# A nanobody against a phosphopantetheine-binding protein

The nanobody covers a surface of the phosphopantetheine-binding protein with a greasy helical centre, where a methionine and a leucine lie exposed. Around it run loops rich in aspartate and glutamate, and a neighbouring helix adds an arginine and a tyrosine. None of these nanobodies has been made or assayed, so every structure and binding effect here is a prediction.

Target sequence: MDETMQVIHRYIMSRDDDLKEEVGLDDDLFASGILDSMGLLGLVSHLEDVYQTNIDLSEIDIDKISTIRKISLELVPTTSAE

Starting nanobody (VHH): EVQLVESGGGLVQAGGFLRLSCELRGSSFSVDAMAWFRQAPGKEREFVAGMSRRTYYGEFVKGRFTISRDNAKSTVYLQMSSLKPEDTAIYFCARVVLEIPGTILRLSYYWGRGTQVTVSS

Folding the sequences together gives this model.
Amino acid sequence: MDETMQVIHRYIMSRDDDLKEEVGLDDDLFASGILDSMGLLGLVSHLEDVYQTNIDLSEIDIDKISTIRKISLELVPTTSAE
Amino acid sequence: EVQLVESGGGLVQAGGFLRLSCELRGSSFSVDAMAWFRQAPGKEREFVAGMSRRTYYGEFVKGRFTISRDNAKSTVYLQMSSLKPEDTAIYFCARVVLEIPGTILRLSYYWGRGTQVTVSS
Repeated sequence: MDETMQVIHRYIMSRDDDLKEEVGLDDDLFASGILDSMGLLGLVSHLEDVYQTNIDLSEIDIDKISTIRKISLELVPTTSAE
Repeated sequence: EVQLVESGGGLVQAGGFLRLSCELRGSSFSVDAMAWFRQAPGKEREFVAGMSRRTYYGEFVKGRFTISRDNAKSTVYLQMSSLKPEDTAIYFCARVVLEIPGTILRLSYYWGRGTQVTVSS
């Protein structure tokens, strides 16, 4: 698990006191209800602050941001070459 | 047609407090997610606080602000305390709607007109 995935994972775990089990890197965040619109905005705001960048969500494919791993790859390109 | 009307802004001394209100006016109160943003001169709008099932805050808040709602009054609040000069901005209420037409995510914001908050040193 790389540093970017850890940042996202910590944020998600910190926001939901009802989570009894650790969220997997490939668990669907929207279908499970772990993220909703406000959760996504909060996460993006956090990532923009941590990485000193702007993240544009317009016209993004939901299937490309449905998991922690995908968010790391799609929304935070400066930390992953792949 | 739904309208968002902010109020409660004003001039306050550093260390002071304000409560902002956002009233939803229109045919019905229907809220998936509500948020407060702020915009200082020359800067982009910045997420302050939001709520749906849970509450979310921008990192700069550090426990100083609390978002809440009163469904009977169709009103969302932002309780602000320990105010600093850097909190000076126009504060906007927004209704946030997430849509996924097909597989493409669309976030739609329905903005109020804003209320000015000025914190003097």

Residues are numbered sequentially along each chain, not by an antibody scheme. At the start, the binder's A33, A35, F47, Y56 and V96 surround the target's M38. CDR2 reaches toward the target's R15, D16 and D36, while CDR3 covers its L41 and follows its E59 to I62 segment. Mutations are always in the binder, and each variant is built on and compared with the working design, the best one so far.

## The CDR2 and CDR3 contacts

The first variant, R54H/T103F, leaves predicted binding about the same and is set aside. Histidine trades the arginine's salt bridges to the target's D16 and D18 for a hydrogen bond to D16. Phenylalanine loses the threonine's hydrogen bond to the target's D61 but keeps the backbone bond to I62. Neither lost interaction looks essential, although the two mutations could offset each other.

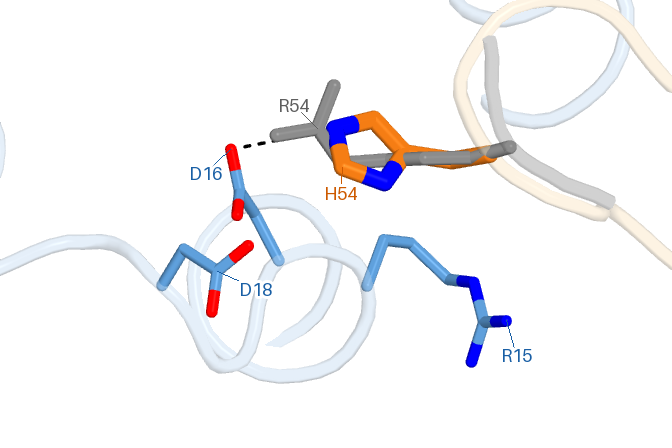
R54H beside the target's R15, D16 and D18, with the old side chain in gray, the new one in orange and target residues in blue. Here and below, any dashes link polar atoms that lie close in one sampled model; some don't hold up in repeat predictions, and the text doesn't count them.

S52A/L107F brings a large predicted loss. Alanine lacks the hydroxyl with which S52 bonds to the target's D36, and phenylalanine adds bulk where L107 meets the target's L41. The variant has no reliably modelled placement, and either mutation could be responsible.

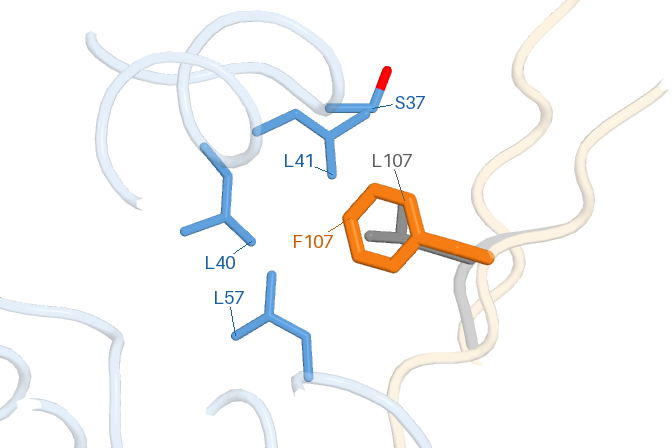
L107F with the target's S37, L40, L41 and L57.

Y56F is expected to be a weaker binder. The tyrosine lies against the target's R15, M38 and G39, and without its hydroxyl the calculation no longer settles on a binding arrangement. That suggests the polar tip matters, although the starting contacts show no hydrogen bond to explain why.

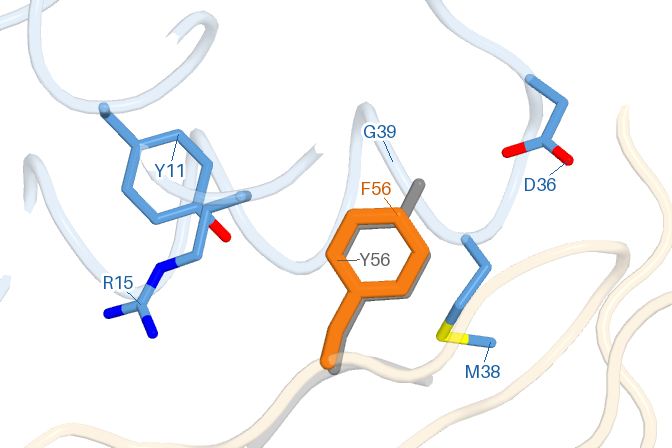
Y56F among the target's Y11, R15, D36, M38 and G39.

With T103L/L105V, the modelled interaction hardly changes, and the starting sequence remains the working design. Position 103 again loses its bond to the target's D61, while V105 touches both I60 and I62, and the binder's L107 picks up the target's S37. The backbone hydrogen bonds from 103 to I62 and from 105 to I60 survive. Main-chain pairing needs no particular side chain, which may explain the tolerance.

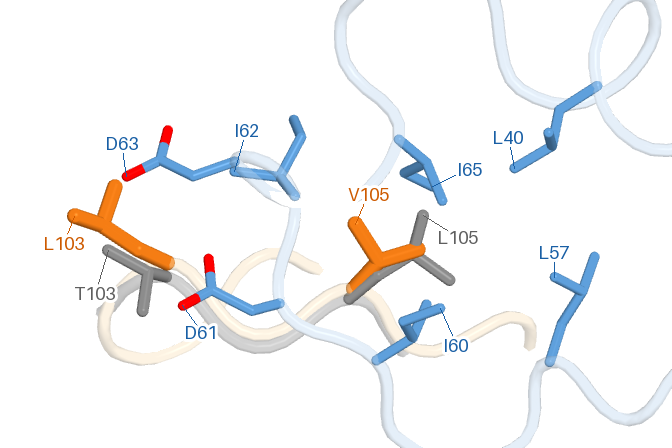
L105V and T103L near the target's L40, L57, I60 to D63, and I65.

## The acidic rim and the R15 side

R54L gives a predicted gain and becomes the working design. Leucine still rests against the target's D16, but the salt bridges to D16 and D18 are gone, so the contacts alone do not explain the result. Exposed salt bridges often contribute little because water competes for both partners, and a shorter, neutral side chain may sit more easily near the target's positive R15.

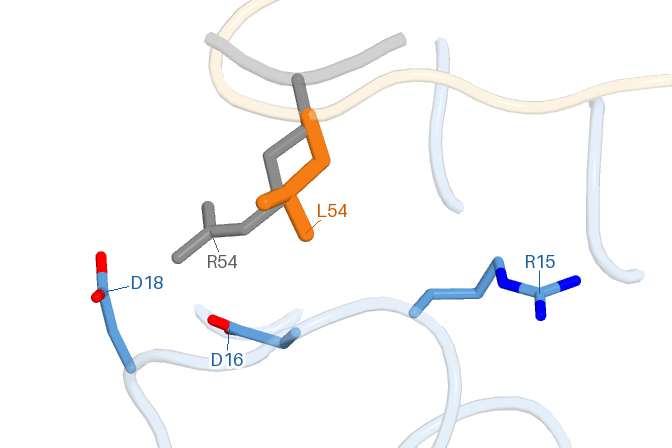
R54L next to the target's R15, D16 and D18.

The calculation favors E59N, which is carried forward. The binder's glutamate hydrogen-bonds to the target's H46 but brings its negative charge close to D49. Asparagine keeps the bond to H46 and adds one to D49. Its neutral amide can donate hydrogen bonds, so it plausibly turns a repulsive neighbour into a partner.

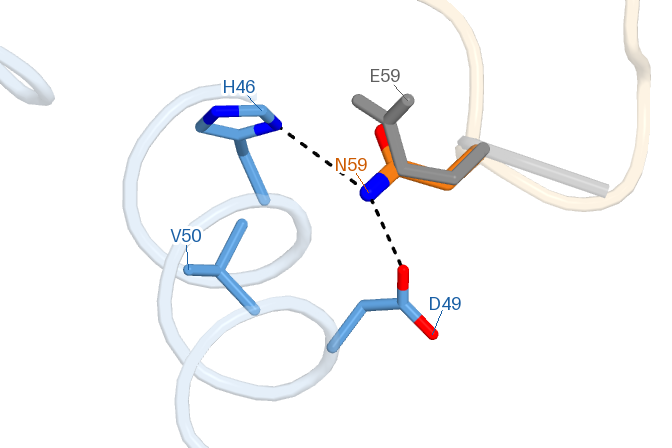
E59N with the target's H46, D49 and V50.

Y56K makes the modelled interaction much weaker. In the working design, the tyrosine spans the target's Y11, R15, M38, G39 and G42, whereas the lysine variant cannot be placed with confidence. A flexible chain probably replaces the flat ring poorly, and it would bring positive charge near R15.

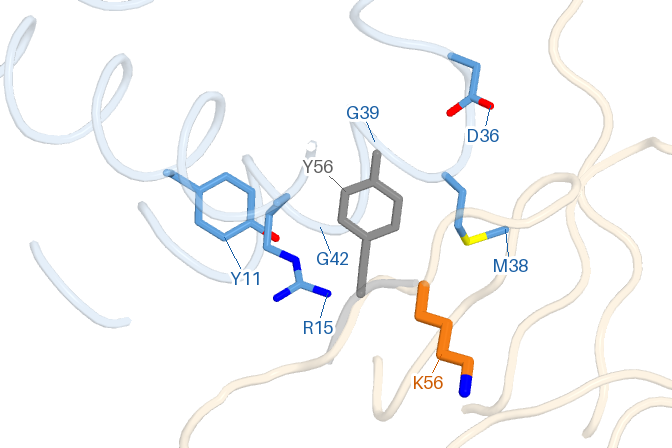
Y56K, laid onto the earlier design's pose, with the target's Y11, R15, D36, M38, G39 and G42.

I104R is neither favored nor disfavored, and isoleucine stays. The isoleucine lies along the target's E59, I60 and D61, while arginine contacts only E59, forming a salt bridge with it. The binder's F47 also loses touch with the target's M38. The new charge pair may simply compensate for the lost packing.

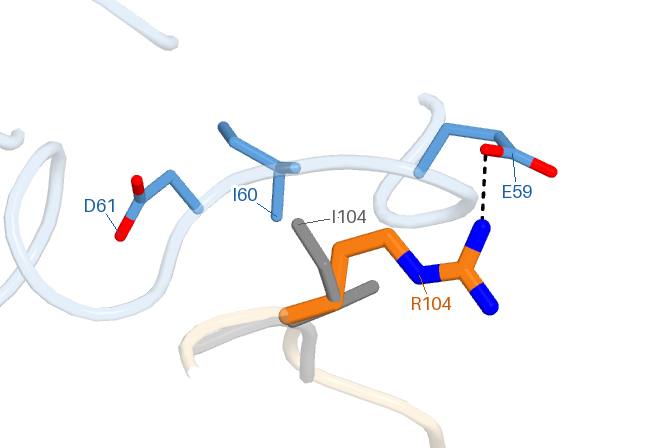
I104R beside the target's E59, I60 and D61.

For N59V the result is a predicted loss. Valine still touches the target's D49, but it cannot make the asparagine's hydrogen bonds to H46 and D49. Farther away, the binder's T103 loses its bond to the target's D61. Valine is as uncharged as asparagine, so the comparison suggests that this position benefits from hydrogen bonding as well as from the absence of negative charge.

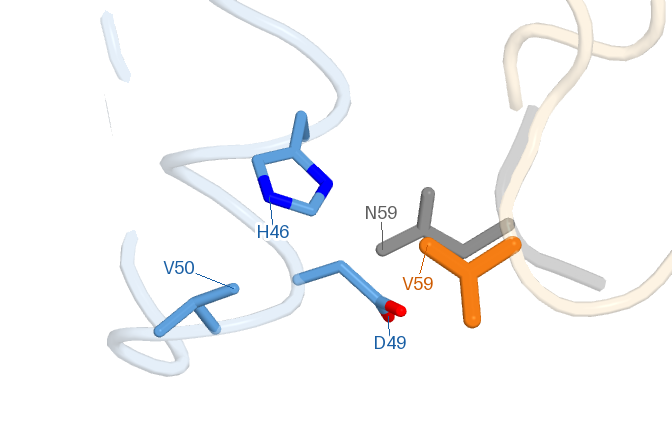
N59V with the target's H46, D49 and V50.

## Around the target's M38 and the CDR3 edge

L54F/Y56S is strongly disfavored by the calculation. F54 spreads over the target's R15, D16, I34 and D36, but S56 replaces the tyrosine's broad contact with a hydrogen bond to the backbone of M38. The binder's S52 now touches M38, and its N59 loses the bond to the target's H46. Losing the ring at 56 is a likely cause, though the pair does not isolate it.

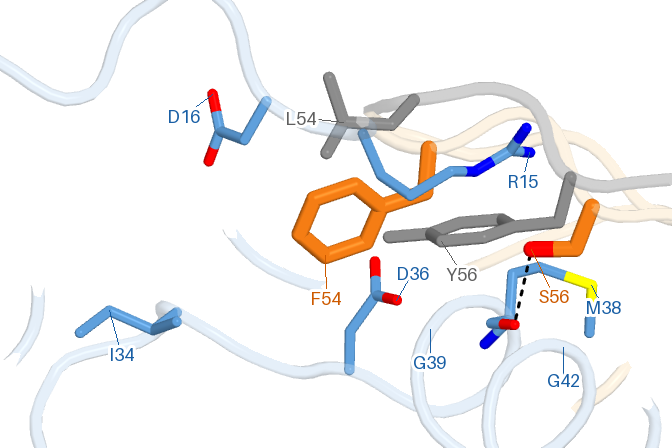
Y56S and L54F with the target's R15, D16, I34, D36, M38, G39 and G42.

I104T has essentially no effect on predicted binding and is not kept. The smaller threonine touches the target's E59 but no longer I60 or D61, and the binder's T103 loses its bond to D61. With isoleucine, arginine and threonine all faring alike, this side chain seems to contribute little.

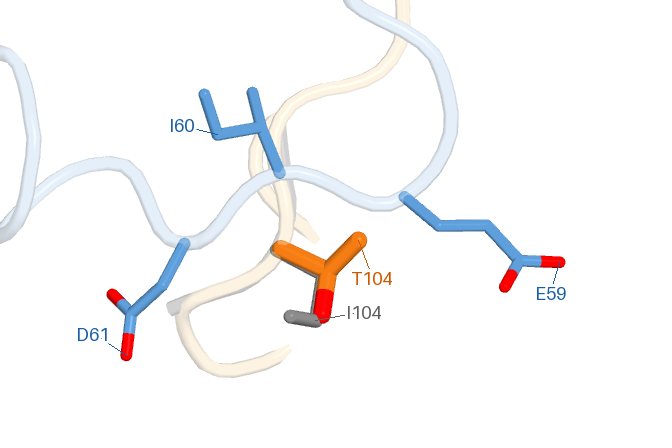
I104T beside the target's E59, I60 and D61.

Y56V/Y109W is expected to be a far weaker binder. Of the tyrosine's target partners, V56 retains only G42, while W109 meets the target's L41 as Y109 did. Elsewhere, the binder's S52 and L105 gain contact with M38 and F30 respectively, but F47 leaves S45, and the hydrogen bonds from N59 to H46 and from T103 to D61 disappear. Valine may be too short to fill the site, although the tryptophan could share the blame.

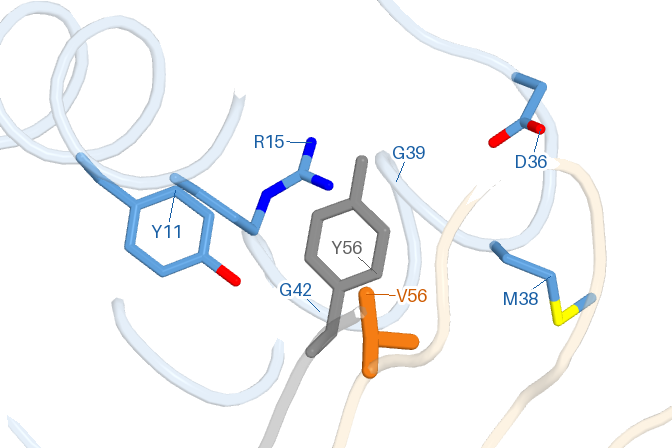
Y56V among the target's Y11, R15, D36, M38, G39 and G42.

A large predicted loss follows from Y56L, for which no dependable binding geometry emerges. Leucine is hydrophobic, but branched and shorter than tyrosine. Greasiness alone seems insufficient here, perhaps because the target's G39 and G42, having no side chains, leave a shallow surface that suits a flat ring.

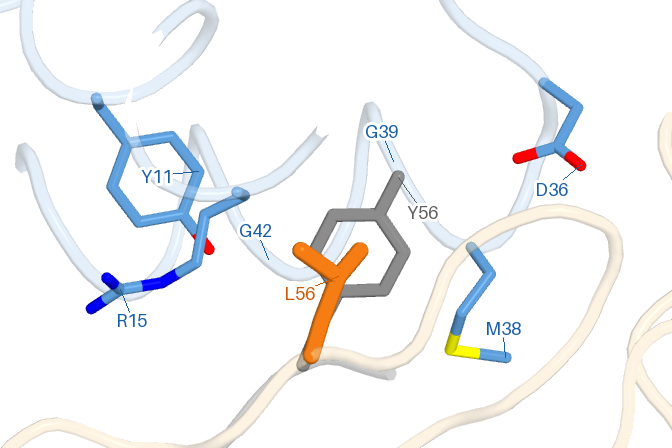
Y56L with the target's Y11, R15, D36, M38, G39 and G42.

With S52Y, the modelled interaction gets far weaker. Tyrosine touches the target's D36 but does not reproduce the serine's hydrogen bond. Both residues carry a hydroxyl, yet tyrosine holds it much farther from the backbone. Together with the earlier alanine variant, this suggests that the position needs a short hydrogen-bond donor.

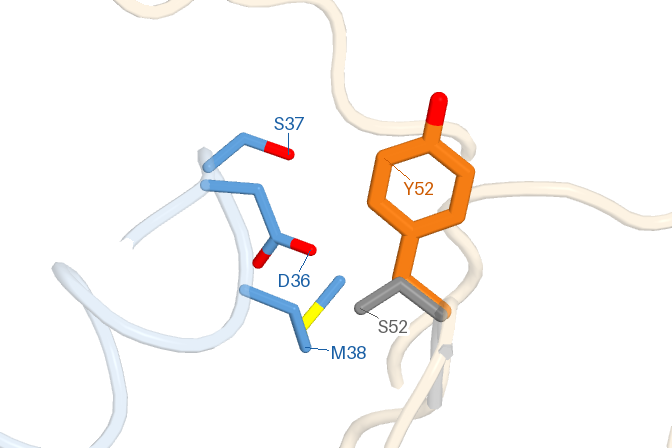
S52Y near the target's D36, S37 and M38.

Y56R is heavily disfavored by the calculation. Arginine hydrogen-bonds to the target's Y11 and touches R15 and G42, but it gives up M38 and G39 and puts its positive charge beside that of R15. The binder's R53 also loses a salt bridge it has formed with the target's D16, and L54 loses contact with that residue. Repulsion and poorer shape fit probably outweigh the new bond.

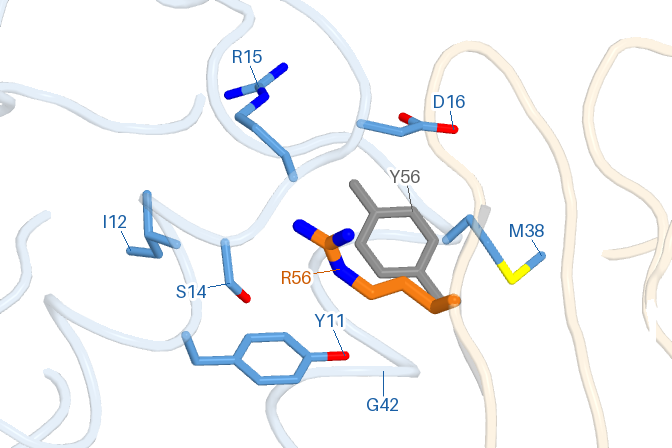
Y56R with the target's Y11, I12, S14, R15, D16, M38 and G42.

## Beside the target's S37 and S45

L98M is expected to be a stronger binder and joins the working design. Leucine contacts the target's S37, while methionine reaches D36 as well. Its longer, unbranched chain may follow the start of the helix more closely. The gain comes despite the binder's L105 losing contact with the target's L40.

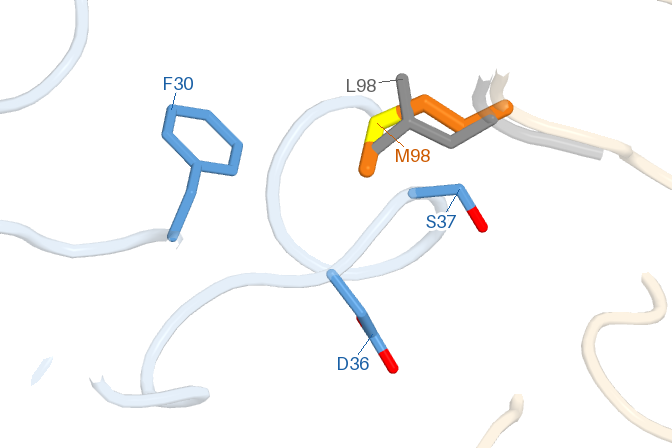
L98M near the target's F30, D36 and S37.

V31L/G58A also strengthens the modelled interaction, and both mutations are kept. Position 31 has no persistent target contact before or after, and position 58 only grazes the target's S45 in either form. The binder's F47 shifts from the target's M38 to L41, while S52 gains contact with M38. An indirect effect on loop shape is possible, but the direct contacts do not explain the gain, and neither mutation can be credited alone.

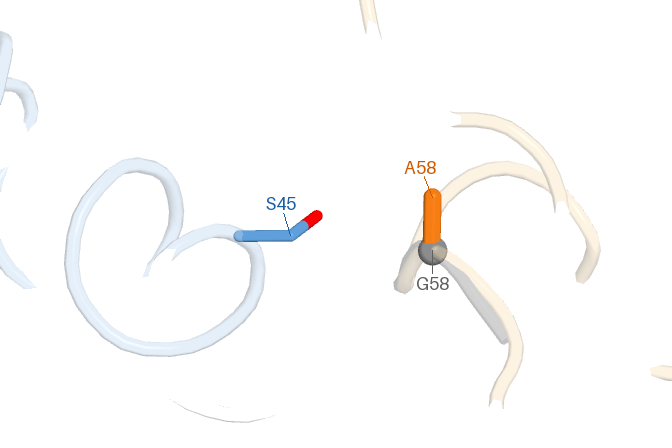
G58A beside the target's S45.

The best design overall carries V31L/R54L/G58A/E59N/L98M. It is expected to be a much stronger binder than the starting nanobody, and its interface is modelled with confidence.

Final nanobody: EVQLVESGGGLVQAGGFLRLSCELRGSSFSLDAMAWFRQAPGKEREFVAGMSRLTYYANFVKGRFTISRDNAKSTVYLQMSSLKPEDTAIYFCARVVMEIPGTILRLSYYWGRGTQVTVSS

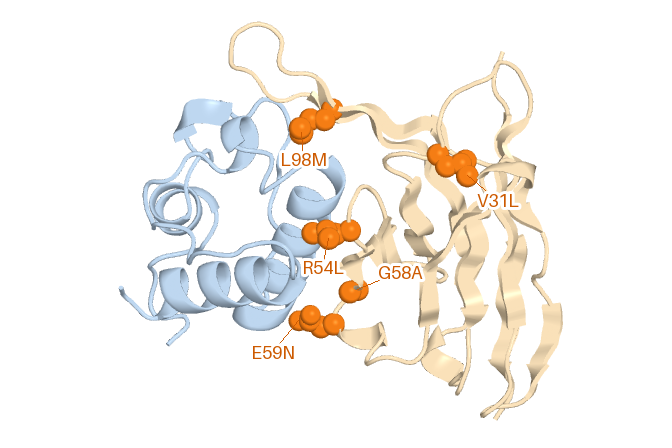
The whole final complex, with the target in pale blue, the binder in pale orange and the side chains that differ from the start as orange spheres.

## What the target wants from a binder

The predictions favor a hydrophobic cover over the target's M38 and L41, supplied by the binder's A35, F47 and V96, with tyrosine at 56 lying across R15, M38 and the helix glycines. Every variant replacing that tyrosine fares worse, with phenylalanine the least damaging. Beside the target's D36, the calculation prefers a small serine at binder position 52 and a flexible methionine at 98.

At the rim, it favors leucine at 54 against the target's D16 and asparagine at 59, bonding to H46 and D49. CDR3 pairs through its backbone with the target's I60 and I62, and tolerates the side-chain changes tried at 103 to 105.

The predictions argue against bulk at 52, positive or non-aromatic residues at 56, and negative or purely hydrophobic residues at 59. Although the target is acidic, salt bridges from 54 or 104 bring no predicted advantage over well-placed neutral side chains.